# Designing a helical minibinder against a YfiR family protein

The target is a YfiR family protein from Ideonella, possibly one domain of it. The family takes its name from a periplasmic protein that, in Pseudomonas, restrains an enzyme making the signal molecule cyclic di-GMP.

The binding site joins the start of the chain shown to a stretch near its end. It is largely greasy, with several arginines around it. The binder is a 63-residue bundle of four helices.

Target sequence: MRSVFFIATPPAPPHGRWTGVAIALLGLSPWAQAGTPLAAAESEFAPAEVVSRIVAYTRWPGEPRPLVACISRQADDTAALLARLQAPEAPRPLVARDIAVDTAVPSTCDLVYFMGWTPARQQAALRDLAQRPVLTIGPGADFCSDGGMFCLDSRSDGTHFEVNLDAVARSGLRVHPQVLRLARLGGRTG
Starting binder sequence: MSEEEELKESLKILLEAIDKGDDIEAKIAYRLIIMAYSNKEIIEGLSEKEKEKVKKFEKKHFF

Here is the predicted structure of the unmutated complex.
């Protein structure tokens, strides 16, 4: 790992608790901050809103261009995702379309939202996408273990996620740290 | 937002996490910043006090 101020090889880091600690963002107890209308919290923390904000905080290498978002057809929120990503207020030019699950991911995709894939086909697709500048978002901790970048967890208080930093680093995508504030908003807003 | 404004906001997030003692957030923010910017850019974006803060953070968590 490169460092800013020291010339050193990375030490053997104390692992194990990094990603499994439900993100120590719990230091500000999300439970103590309830008090706003539930309707606003649901709309801000729905998967479609989280995905849109992750896209807003991600930069693809090369010249600015319209992106292609590929949304798994089996997702319960497919229609909401397609609509949210192409809304006039969307953070960037983007064409969104659904794709069949458990099939080869089209080479035109700049983002893939995985939902409803079998584990074997998900793993194969993530291997094929590795080291390419394709943003990968999918369900559950196994998605990150399989090499996905953002693994989502839908809860009663909204959508939470973890980031696979090694997958992001290998892809050449740049992710702004503001994305970490999405995890903090997951149970808070009205 | 310009590249310069994005770096400034990124460093602010890192420094706030360090100040709060939120080691997990600080480590993630740090990793995202070094992936996105050169050491020269990062150093130029920090005041002298802020450089010392980041230097102590690096020593604590990576050395």
């Amino acid at each position: 790992m490169r460092s800013v101020f020291f010339i050193a090889t990375p030490p053997a880091p104390p692992h194990g608790r990094w990603t499994g600690v439900a993100i120590a963002l719990l230091g500000l107890s999300p439970w103590a901050q309830a008090g706003t209308p539930l309707a606003a919290a649901e709309s801000e923390f729905a998967p479609a809103e989280v995905v849109s904000r992750i896209v807003a905080y991600t930069r693809w290498p090369g010249e600015p261009r319209p992106l292609v978002a590929c949304i798994s057809r089996q997702a319960d929120d497919t229609a909401a995702l397609l609509a949210r990503l192409q809304a006039p207020e969307a953070p960037r030019p983007l064409v969104a379309r659904d794709i069949a699950v458990d099939t080869a991911v089209p080479s035109t995709c700049d983002l893939v939202y995985f939902m409803g894939w079998t584990p074997a086909r998900q793993q194969a697709a993530l291997r094929d996408l590795a080291q390419r500048p394709v943003l990968t978002i999918g369900p559950g901790a196994d998605f990150c273990s399989d090499g996905g970048m953002f693994c989502l967890d839908s809860r009663s208080d909204g959508t939470h996620f973890e980031v696979n930093l090694d997958a992001v680093a290998r892809s050449g995508l740049r992710v702004h740290p503001q994305v970490l504030r999405l995890a903090r908003l997951g149970g808070r807003t009205g | 937002m310009s590249e310069e404004e994005e770096l400034k906001e990124s460093l602010k997030i890192l420094l706030e996490a360090i100040d709060k003692g939120d080691d997990i957030e600080a480590k993630i923010a740090y990793r995202l910043i070094i992936m996105a910017y050169s050491n020269k850019e990062i150093i130029e974006g920090l005041s002298e006090k802020e450089k010392e803060k980041v230097k102590k953070f690096e020593k604590k968590h990576f050395f």

Helix 2 of the binder lies along the target's Leu165, Val175 and Pro177, helix 1 runs past His176 to Arg181, and helices 3 and 4 cover Val4 and Phe5. Each mutant below is compared with the template, meaning the best design so far. The structures, and the verdicts on whether binding improves or worsens, are all computed; no experiment has checked them.

1. This mutant puts tyrosine in place of Glu3, glutamate in place of Ile13 (both helix 1) and valine in place of Glu58 (helix 4). Glu3 pairs with the target's Arg59 and Arg174, Ile13 packs on Pro177, Gln178 and Arg181, and Glu58 hydrogen-bonds to the backbone of Val4 and Phe5. If it were made, would it lose grip on the target?
Prediction: Yes, its grip would loosen greatly, and the model finds no trustworthy placement. Valine cannot replace Glu58's hydrogen bonds, which may contribute, but the three changes cannot be separated. The template stays.

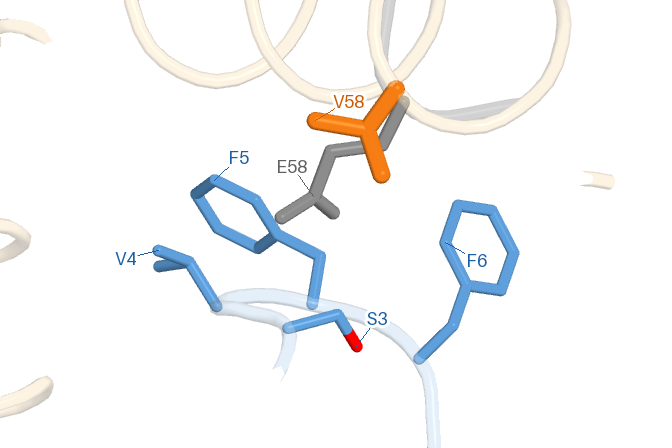
Valine in place of Glu58, modelled on the earlier pose, near the target's Ser3, Val4, Phe5 and Phe6; old side chain gray, new one orange, target residues blue. In every panel, a dashed line is a polar contact in that particular model; the text goes by what most predictions agree on, which may be fewer bonds.

2. Say what arginine in place of Glu6, arginine in place of Lys59 and glutamine in place of Phe63 do to the interaction. Glu6, in helix 1, pairs with the target's Arg59 and touches His176; Lys59 packs on Phe6; Phe63, near the binder's end, packs on Ser3, Phe6 and Ala8.
Prediction: They tighten it, and this mutant becomes the template. The new Arg6 sits close to the target's Arg59, like charge by like charge, yet packs on it and on His176. The binder's new Arg59 still packs on Phe6, while Gln63 makes no lasting contact. These contacts do not explain the gain.

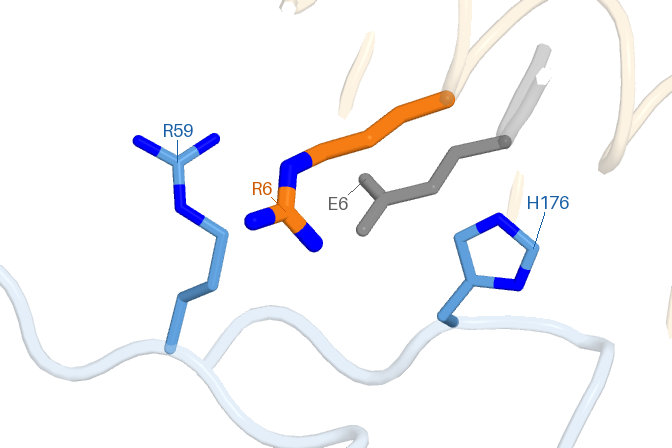
Arginine in place of Glu6, near the target's Arg59 and His176.

3. In helix 2 and the loop after it, this mutant has tyrosine in place of Ile34, histidine in place of Met35 and leucine in place of Tyr37. Ile34 packs on the target's Met1 and Arg2, Met35 packs on Leu165 and Ala169, and Tyr37's backbone hydrogen-bonds to Arg2. Does it lose or gain affinity relative to the template?
Prediction: It loses a great deal, with no reliable pose, so the template stands. Histidine is more polar than methionine, which may suit the greasy patch at Leu165 poorly, though any of the three could be responsible.

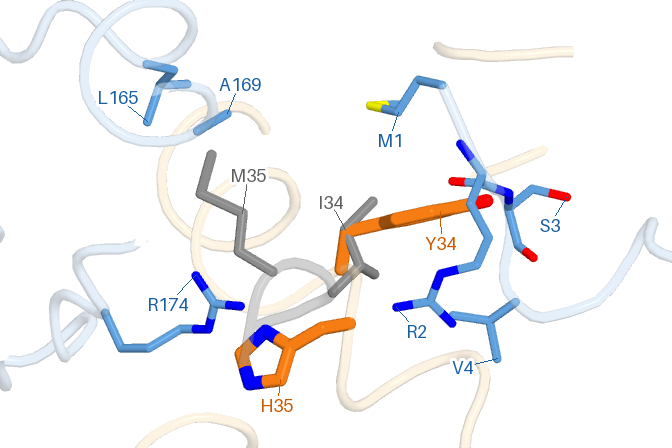
Tyrosine in place of Ile34 and histidine in place of Met35, modelled on the earlier pose, near the target's Met1, Arg2, Leu165 and Arg174.

4. Now a single change: proline in place of Asn39, in helix 3. Asn39 hydrogen-bonds to the target's Arg2 and to the backbone of Ser3, and packs on Arg2 and Val4. Would this mutant lose grip?
Prediction: No, its grip would tighten, and it becomes the template. Pro39 keeps only the packing on Val4, while Met35 newly packs on Arg174. Fewer direct contacts at 39 do not account for the improvement.

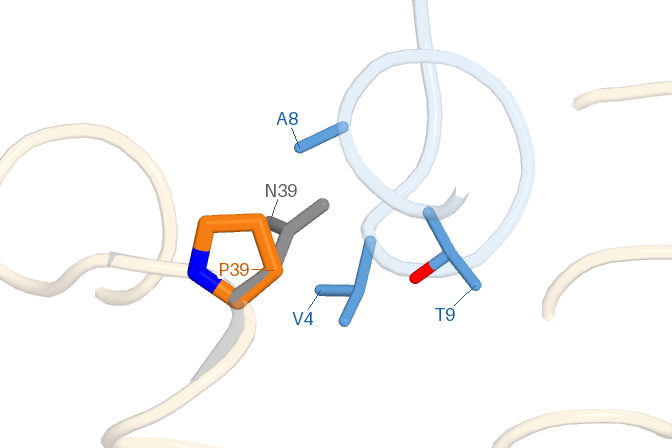
Proline in place of Asn39, near the target's Val4, Ala8 and Thr9, with the old binder laid onto the new pose.

5. Say what lysine in place of Arg6, aspartate in place of Lys8 and tyrosine in place of Lys51 do to the interaction. Arg6 packs on the target's Arg59 and His176; Lys8 touches nothing steadily; Lys51, in helix 4, only grazes Phe5.
Prediction: They loosen it severely, and the template is kept. Lys6 holds on to His176 but leaves Arg59, and the other two new residues find no lasting partner. Elsewhere, Tyr30 loses its hydrogen bond to Val4's backbone, a likely part of the cost. Which change is to blame is unclear.

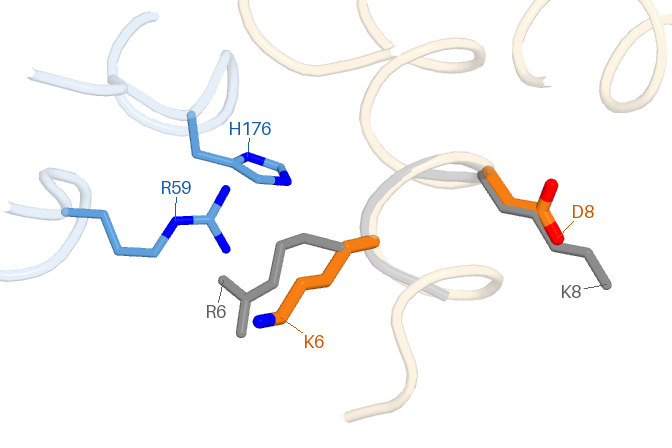
Lysine in place of Arg6 and aspartate in place of Lys8, near the target's Arg59 and His176, with the old binder laid onto the new pose.

6. This mutant has alanine in place of Ile13, arginine in place of Leu32 and aspartate in place of Glu58. Ile13 packs on the target's Pro177, Gln178 and Arg181; Leu32, in helix 2, on Leu165, Val175 and Pro177; Glu58 hydrogen-bonds to the backbone of Val4 and Phe5. Is affinity lost or gained?
Prediction: Lost, by a wide margin, with no dependable pose. The template is unchanged. A charged arginine probably sits badly among the greasy residues around Leu32, but the test does not isolate it.

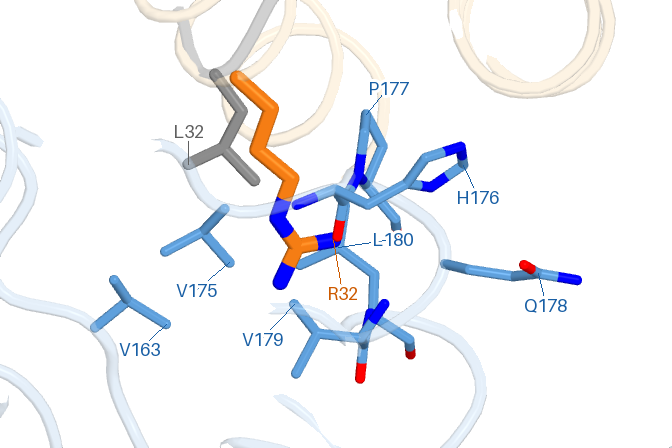
Arginine in place of Leu32, modelled on the earlier pose, near the target's Val175, Pro177 and Leu180.

7. Here serine takes the place of both Ala29 and Ile33 in helix 2, and arginine is in place of Glu58. Ala29 and Ile33 pack on the target's Pro177; Glu58 holds the backbone of Val4 and Phe5. Would this mutant lose grip?
Prediction: Yes, its grip would loosen drastically, so the template remains. Both serines merely brush Pro177, Arg58 has no stable contact, and Tyr30 lets go of Val4. Serine's polarity and the loss of Glu58's hydrogen bonds may both matter.

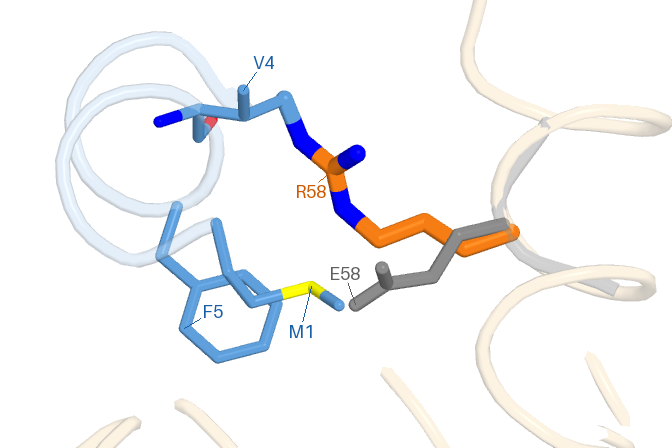
Arginine in place of Glu58, near the target's Met1, Val4 and Phe5, with the old binder laid onto the new pose.

8. Say what phenylalanine in place of Leu11, methionine in place of Ala29 and valine in place of Glu48 do to the interaction. Only Ala29 has a steady contact, packing on the target's Pro177.
Prediction: They loosen it badly, and the model cannot place the binder with confidence. The template holds its position. Methionine is much larger than alanine and may crowd Pro177, although the other changes could contribute.

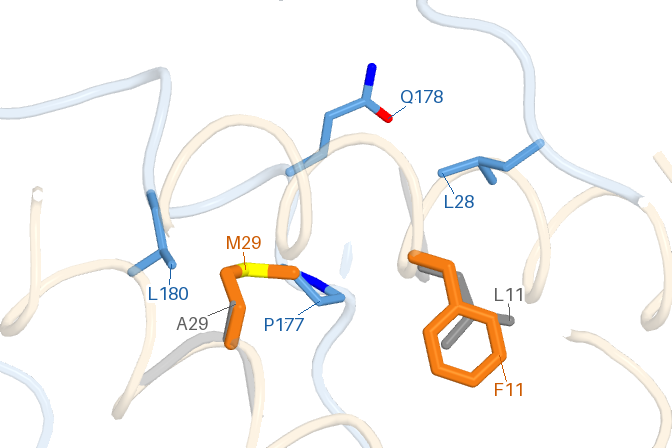
Methionine in place of Ala29 and phenylalanine in place of Leu11, modelled on the earlier pose, near the target's Leu28, Pro177, Gln178 and Leu180.

9. This mutant has methionine in place of Glu44, valine in place of Leu46 and tyrosine in place of Lys51. The first two residues touch nothing steadily, and Lys51 just grazes the target's Phe5. Does affinity fall or rise?
Prediction: It falls sharply, and the template carries on. None of the new side chains makes a lasting contact, and Tyr30 again loses Val4. Tyrosine at 51 is shared with an earlier mutant that did the same, which raises suspicion without proving the cause.

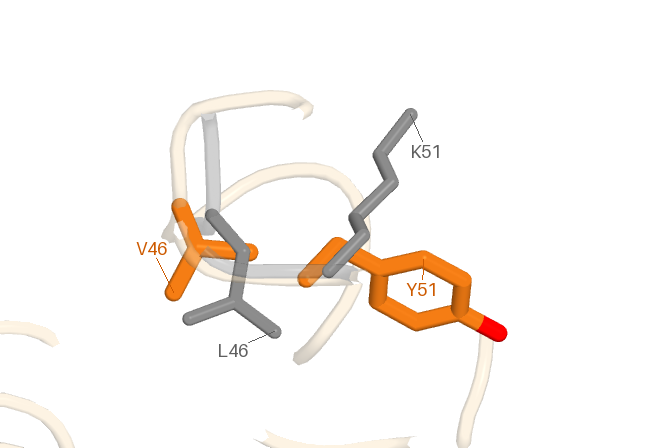
Tyrosine in place of Lys51 and valine in place of Leu46, with the old binder laid onto the new pose; no target residue is close enough to be drawn.

10. Take arginine in place of Leu32 and aspartate in place of Glu58, this time leaving Ile13 alone. Leu32 packs on the target's Leu165, Val175 and Pro177, and Glu58 hydrogen-bonds to the backbone of Val4 and Phe5. Would the mutant lose grip?
Prediction: Yes, its grip would loosen heavily, again without a credible pose, and the template stays. The damage therefore does not need a change at Ile13. Charge on a greasy patch remains the likeliest reason, though aspartate at 58 is not ruled out.

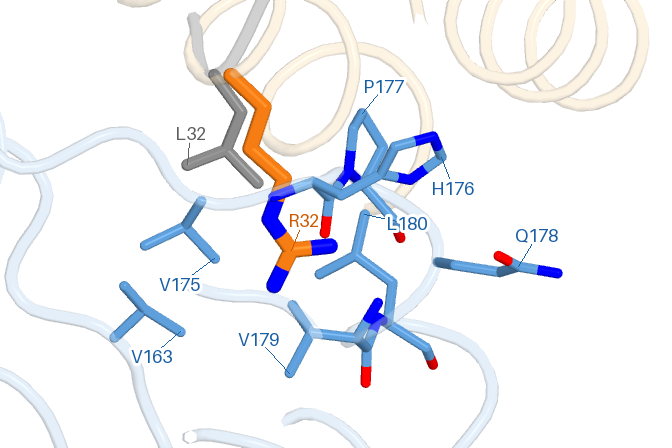
Arginine in place of Leu32, modelled on the earlier pose, near the target's Val163, Val175, Pro177 and Leu180.

11. Say what isoleucine in place of Pro39 does to the interaction. Pro39, in helix 3, packs on the target's Val4.
Prediction: It loosens the interaction, clearly but less drastically than some mutants, so the template is retained. Ile39 packs on both Arg2 and Val4, and Glu58 gains a hydrogen bond to Ser3. Met35, however, loses its contacts with Arg174, which may outweigh those gains.

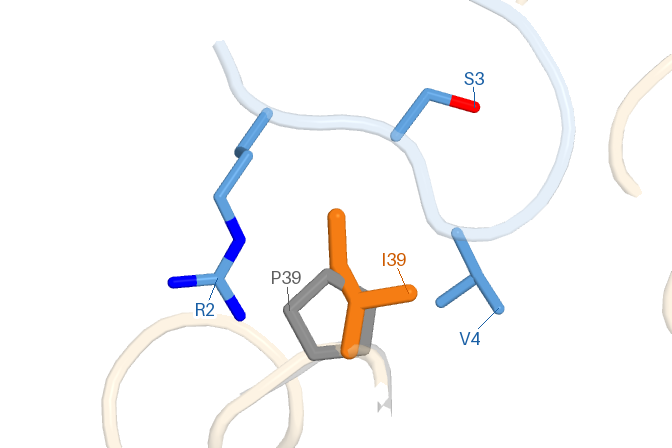
Isoleucine in place of Pro39, near the target's Arg2, Ser3 and Val4, with the old binder laid onto the new pose.

12. One change in helix 1: valine in place of Ser10, which hydrogen-bonds to the target's His176 and packs on Pro177. Is affinity lost or gained?
Prediction: Lost, and heavily; no convincing pose emerges, and the template is untouched. Valine is bulkier than serine, so a tight fit against Pro177 is a reasonable suspect.

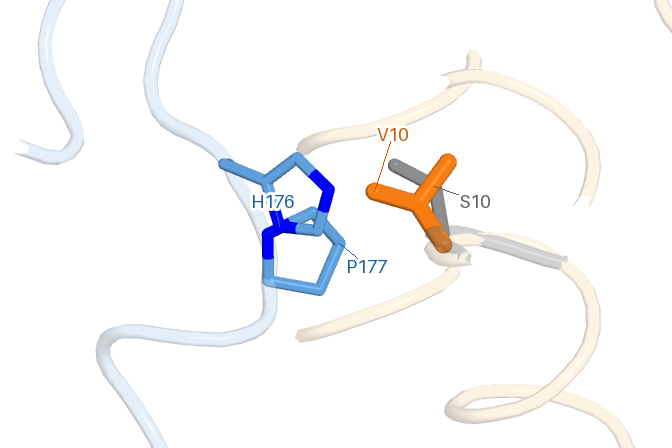
Valine in place of Ser10, modelled on the earlier pose, near the target's His176 and Pro177.

13. Another single change: tryptophan in place of Glu25, at the start of helix 2, where it forms a salt bridge with the target's Arg181. Would this mutant lose grip?
Prediction: Yes, its grip would loosen greatly, and the template survives. Trp25 packs on Ala41, Leu180 and Ala183, and Glu9 takes up the salt bridge with Arg181. Tryptophan's bulk may be awkward here, but the contacts do not show why the drop is so large.

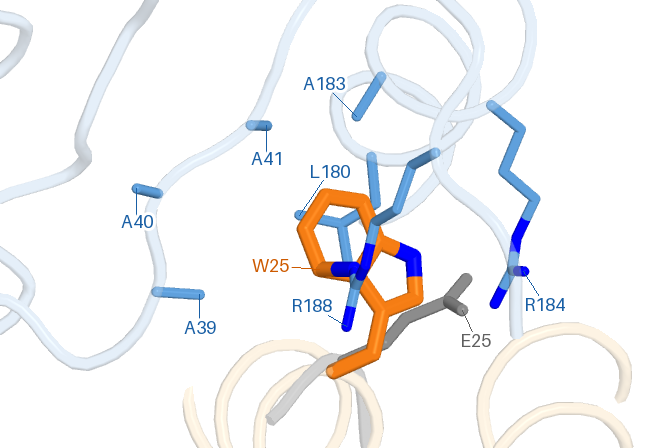
Tryptophan in place of Glu25, near the target's Ala41, Leu180, Ala183 and Arg184, with the old binder laid onto the new pose.

14. Say what phenylalanine in place of Glu3 and valine in place of Ile28 do to the interaction. Glu3 pairs with the target's Arg59; Ile28, in helix 2, packs on Leu165 and Leu180.
Prediction: Nothing notable; the interaction holds, and the template is not replaced. Phe3 has no steady contact, but Val28 packs on the same two leucines, as expected of another greasy side chain.

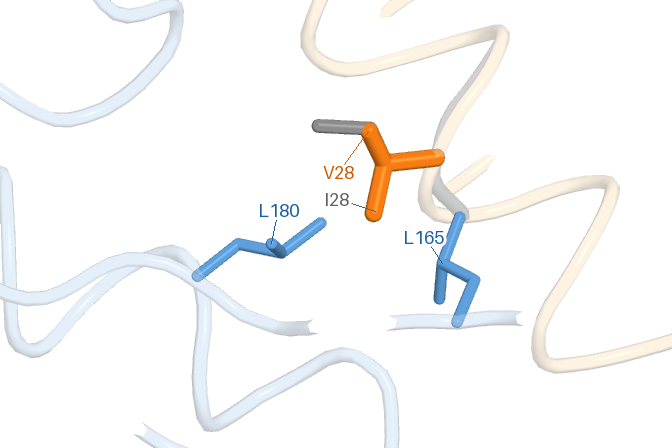
Valine in place of Ile28, near the target's Leu165 and Leu180, with the old binder laid onto the new pose.

15. This mutant has tyrosine in place of Glu3, arginine in place of Lys12 and arginine in place of Glu25. Glu3 pairs with the target's Arg59, Lys12 touches nothing steadily, and Glu25 pairs with Arg181. Does affinity drop or rise?
Prediction: It rises, and this mutant is the new template. Arg25 hydrogen-bonds to the backbone of Leu180 and Ala183 and packs on Leu185, while Glu9 picks up Arg181. Those contacts plausibly help; Tyr3 and Arg12 make no steady ones.

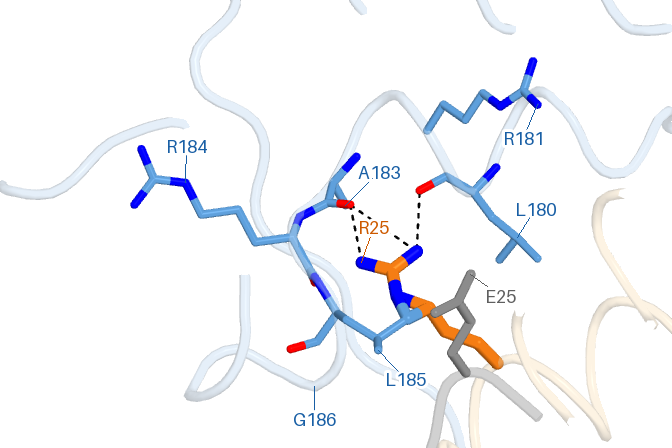
Arginine in place of Glu25, near the target's Leu180, Arg181, Ala183 and Leu185.

16. Consider tyrosine in place of Ser10 and arginine in place of Leu46. Ser10 hydrogen-bonds to the target's His176 and packs on Pro177; Leu46, in a loop, barely reaches Phe5. Would this mutant lose grip?
Prediction: Yes, its grip would loosen severely, with no pose to trust, and the template stays. Tyrosine is far larger than serine, so crowding at position 10 is again a fair guess, though Arg46 may share the blame.

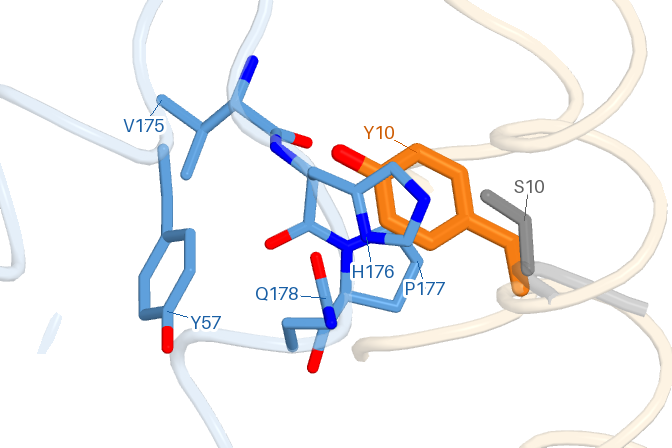
Tyrosine in place of Ser10, modelled on the earlier pose, near the target's Tyr57, His176, Pro177 and Gln178.

17. Say what serine in place of Ile13, lysine in place of Asp22 and glutamate in place of Ile34 do to the interaction. Ile13 packs on the target's Pro177, Gln178 and Arg181, Asp22 on Leu185, and Ile34 on Arg2.
Prediction: They loosen it very strongly, leaving the template in place. Ser13 reaches only Pro177, Lys22 has no steady contact, and Glu34 still packs on Arg2. Glu9 also loses Arg181. Serine's smaller, more polar side chain may explain part of this.

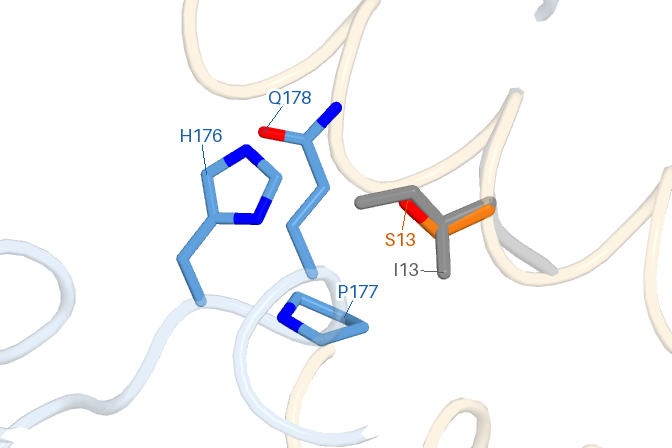
Serine in place of Ile13, near the target's His176, Pro177 and Gln178, with the old binder laid onto the new pose.

18. Finally for helix 1, alanine replaces both Ser10 and Lys20. Ser10 hydrogen-bonds to the target's His176 and packs on Pro177; Lys20 touches nothing steadily. Is affinity lost or gained?
Prediction: Gained, and this mutant becomes the template. Ala10 gives up the hydrogen bond but packs on both His176 and Pro177, and Glu16 gains a salt bridge with Arg181. A small side chain seems to suit position 10, although the two changes were made together.

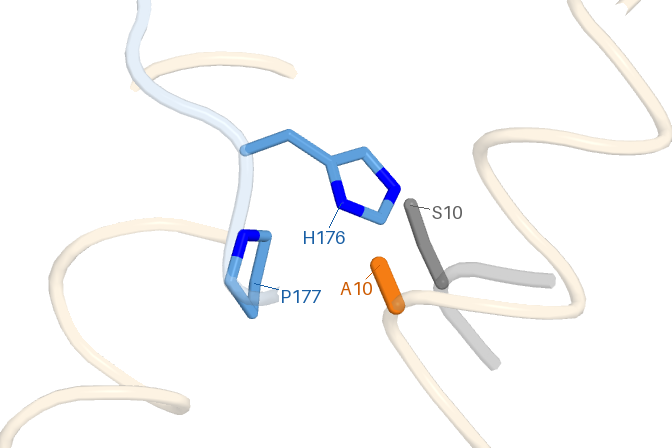
Alanine in place of Ser10, near the target's His176 and Pro177.

That last mutant is the best design overall, predicted to bind far better than the starting one.

Final binder sequence: MSYEERLKEALRILLEAIDAGDDIRAKIAYRLIIMAYSPKEIIEGLSEKEKEKVKKFERKHFQ

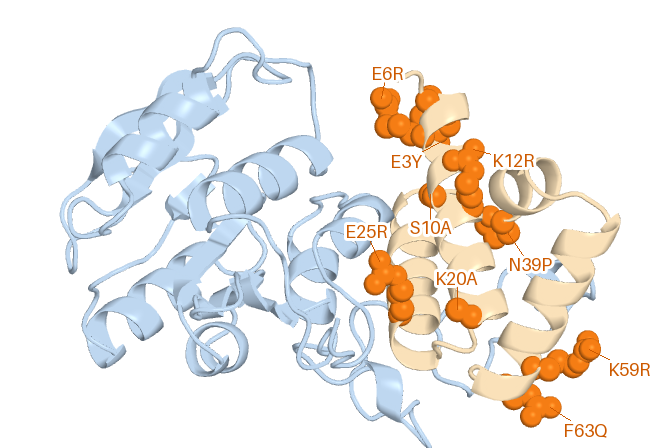
The whole final complex, target pale blue and binder pale orange, with side chains that differ from the start shown as orange spheres.

What does this target want from a binder? The predictions favor a greasy helix 2 over Leu165, Val175 and Pro177: leucine at 32, isoleucine at 33, isoleucine or valine at 28, and small alanine at 29. Isoleucine at 13 extends that packing in helix 1. Position 10 calls for something small; valine alone is predicted to be very harmful, and tyrosine fares no better in company.

Around the greasy core, polar groups do specific jobs. Glu58 holds the backbone of Val4 and Phe5, and every mutant that alters it is predicted to be much weaker, though always alongside other changes. Tyr30 also holds Val4, and contact there vanishes in several weak mutants. Glu9 and Glu16 can pair with Arg181, and arginine at 25 appears to suit the backbone near Leu180 better than tryptophan does. Proline is favored at 39 over asparagine and isoleucine, for reasons the contacts leave open. Position 3 looks tolerant.

The changes to avoid are charge at 32, bulk at 10 and, with less certainty, polar residues at 13 and 33 or tyrosine at 51.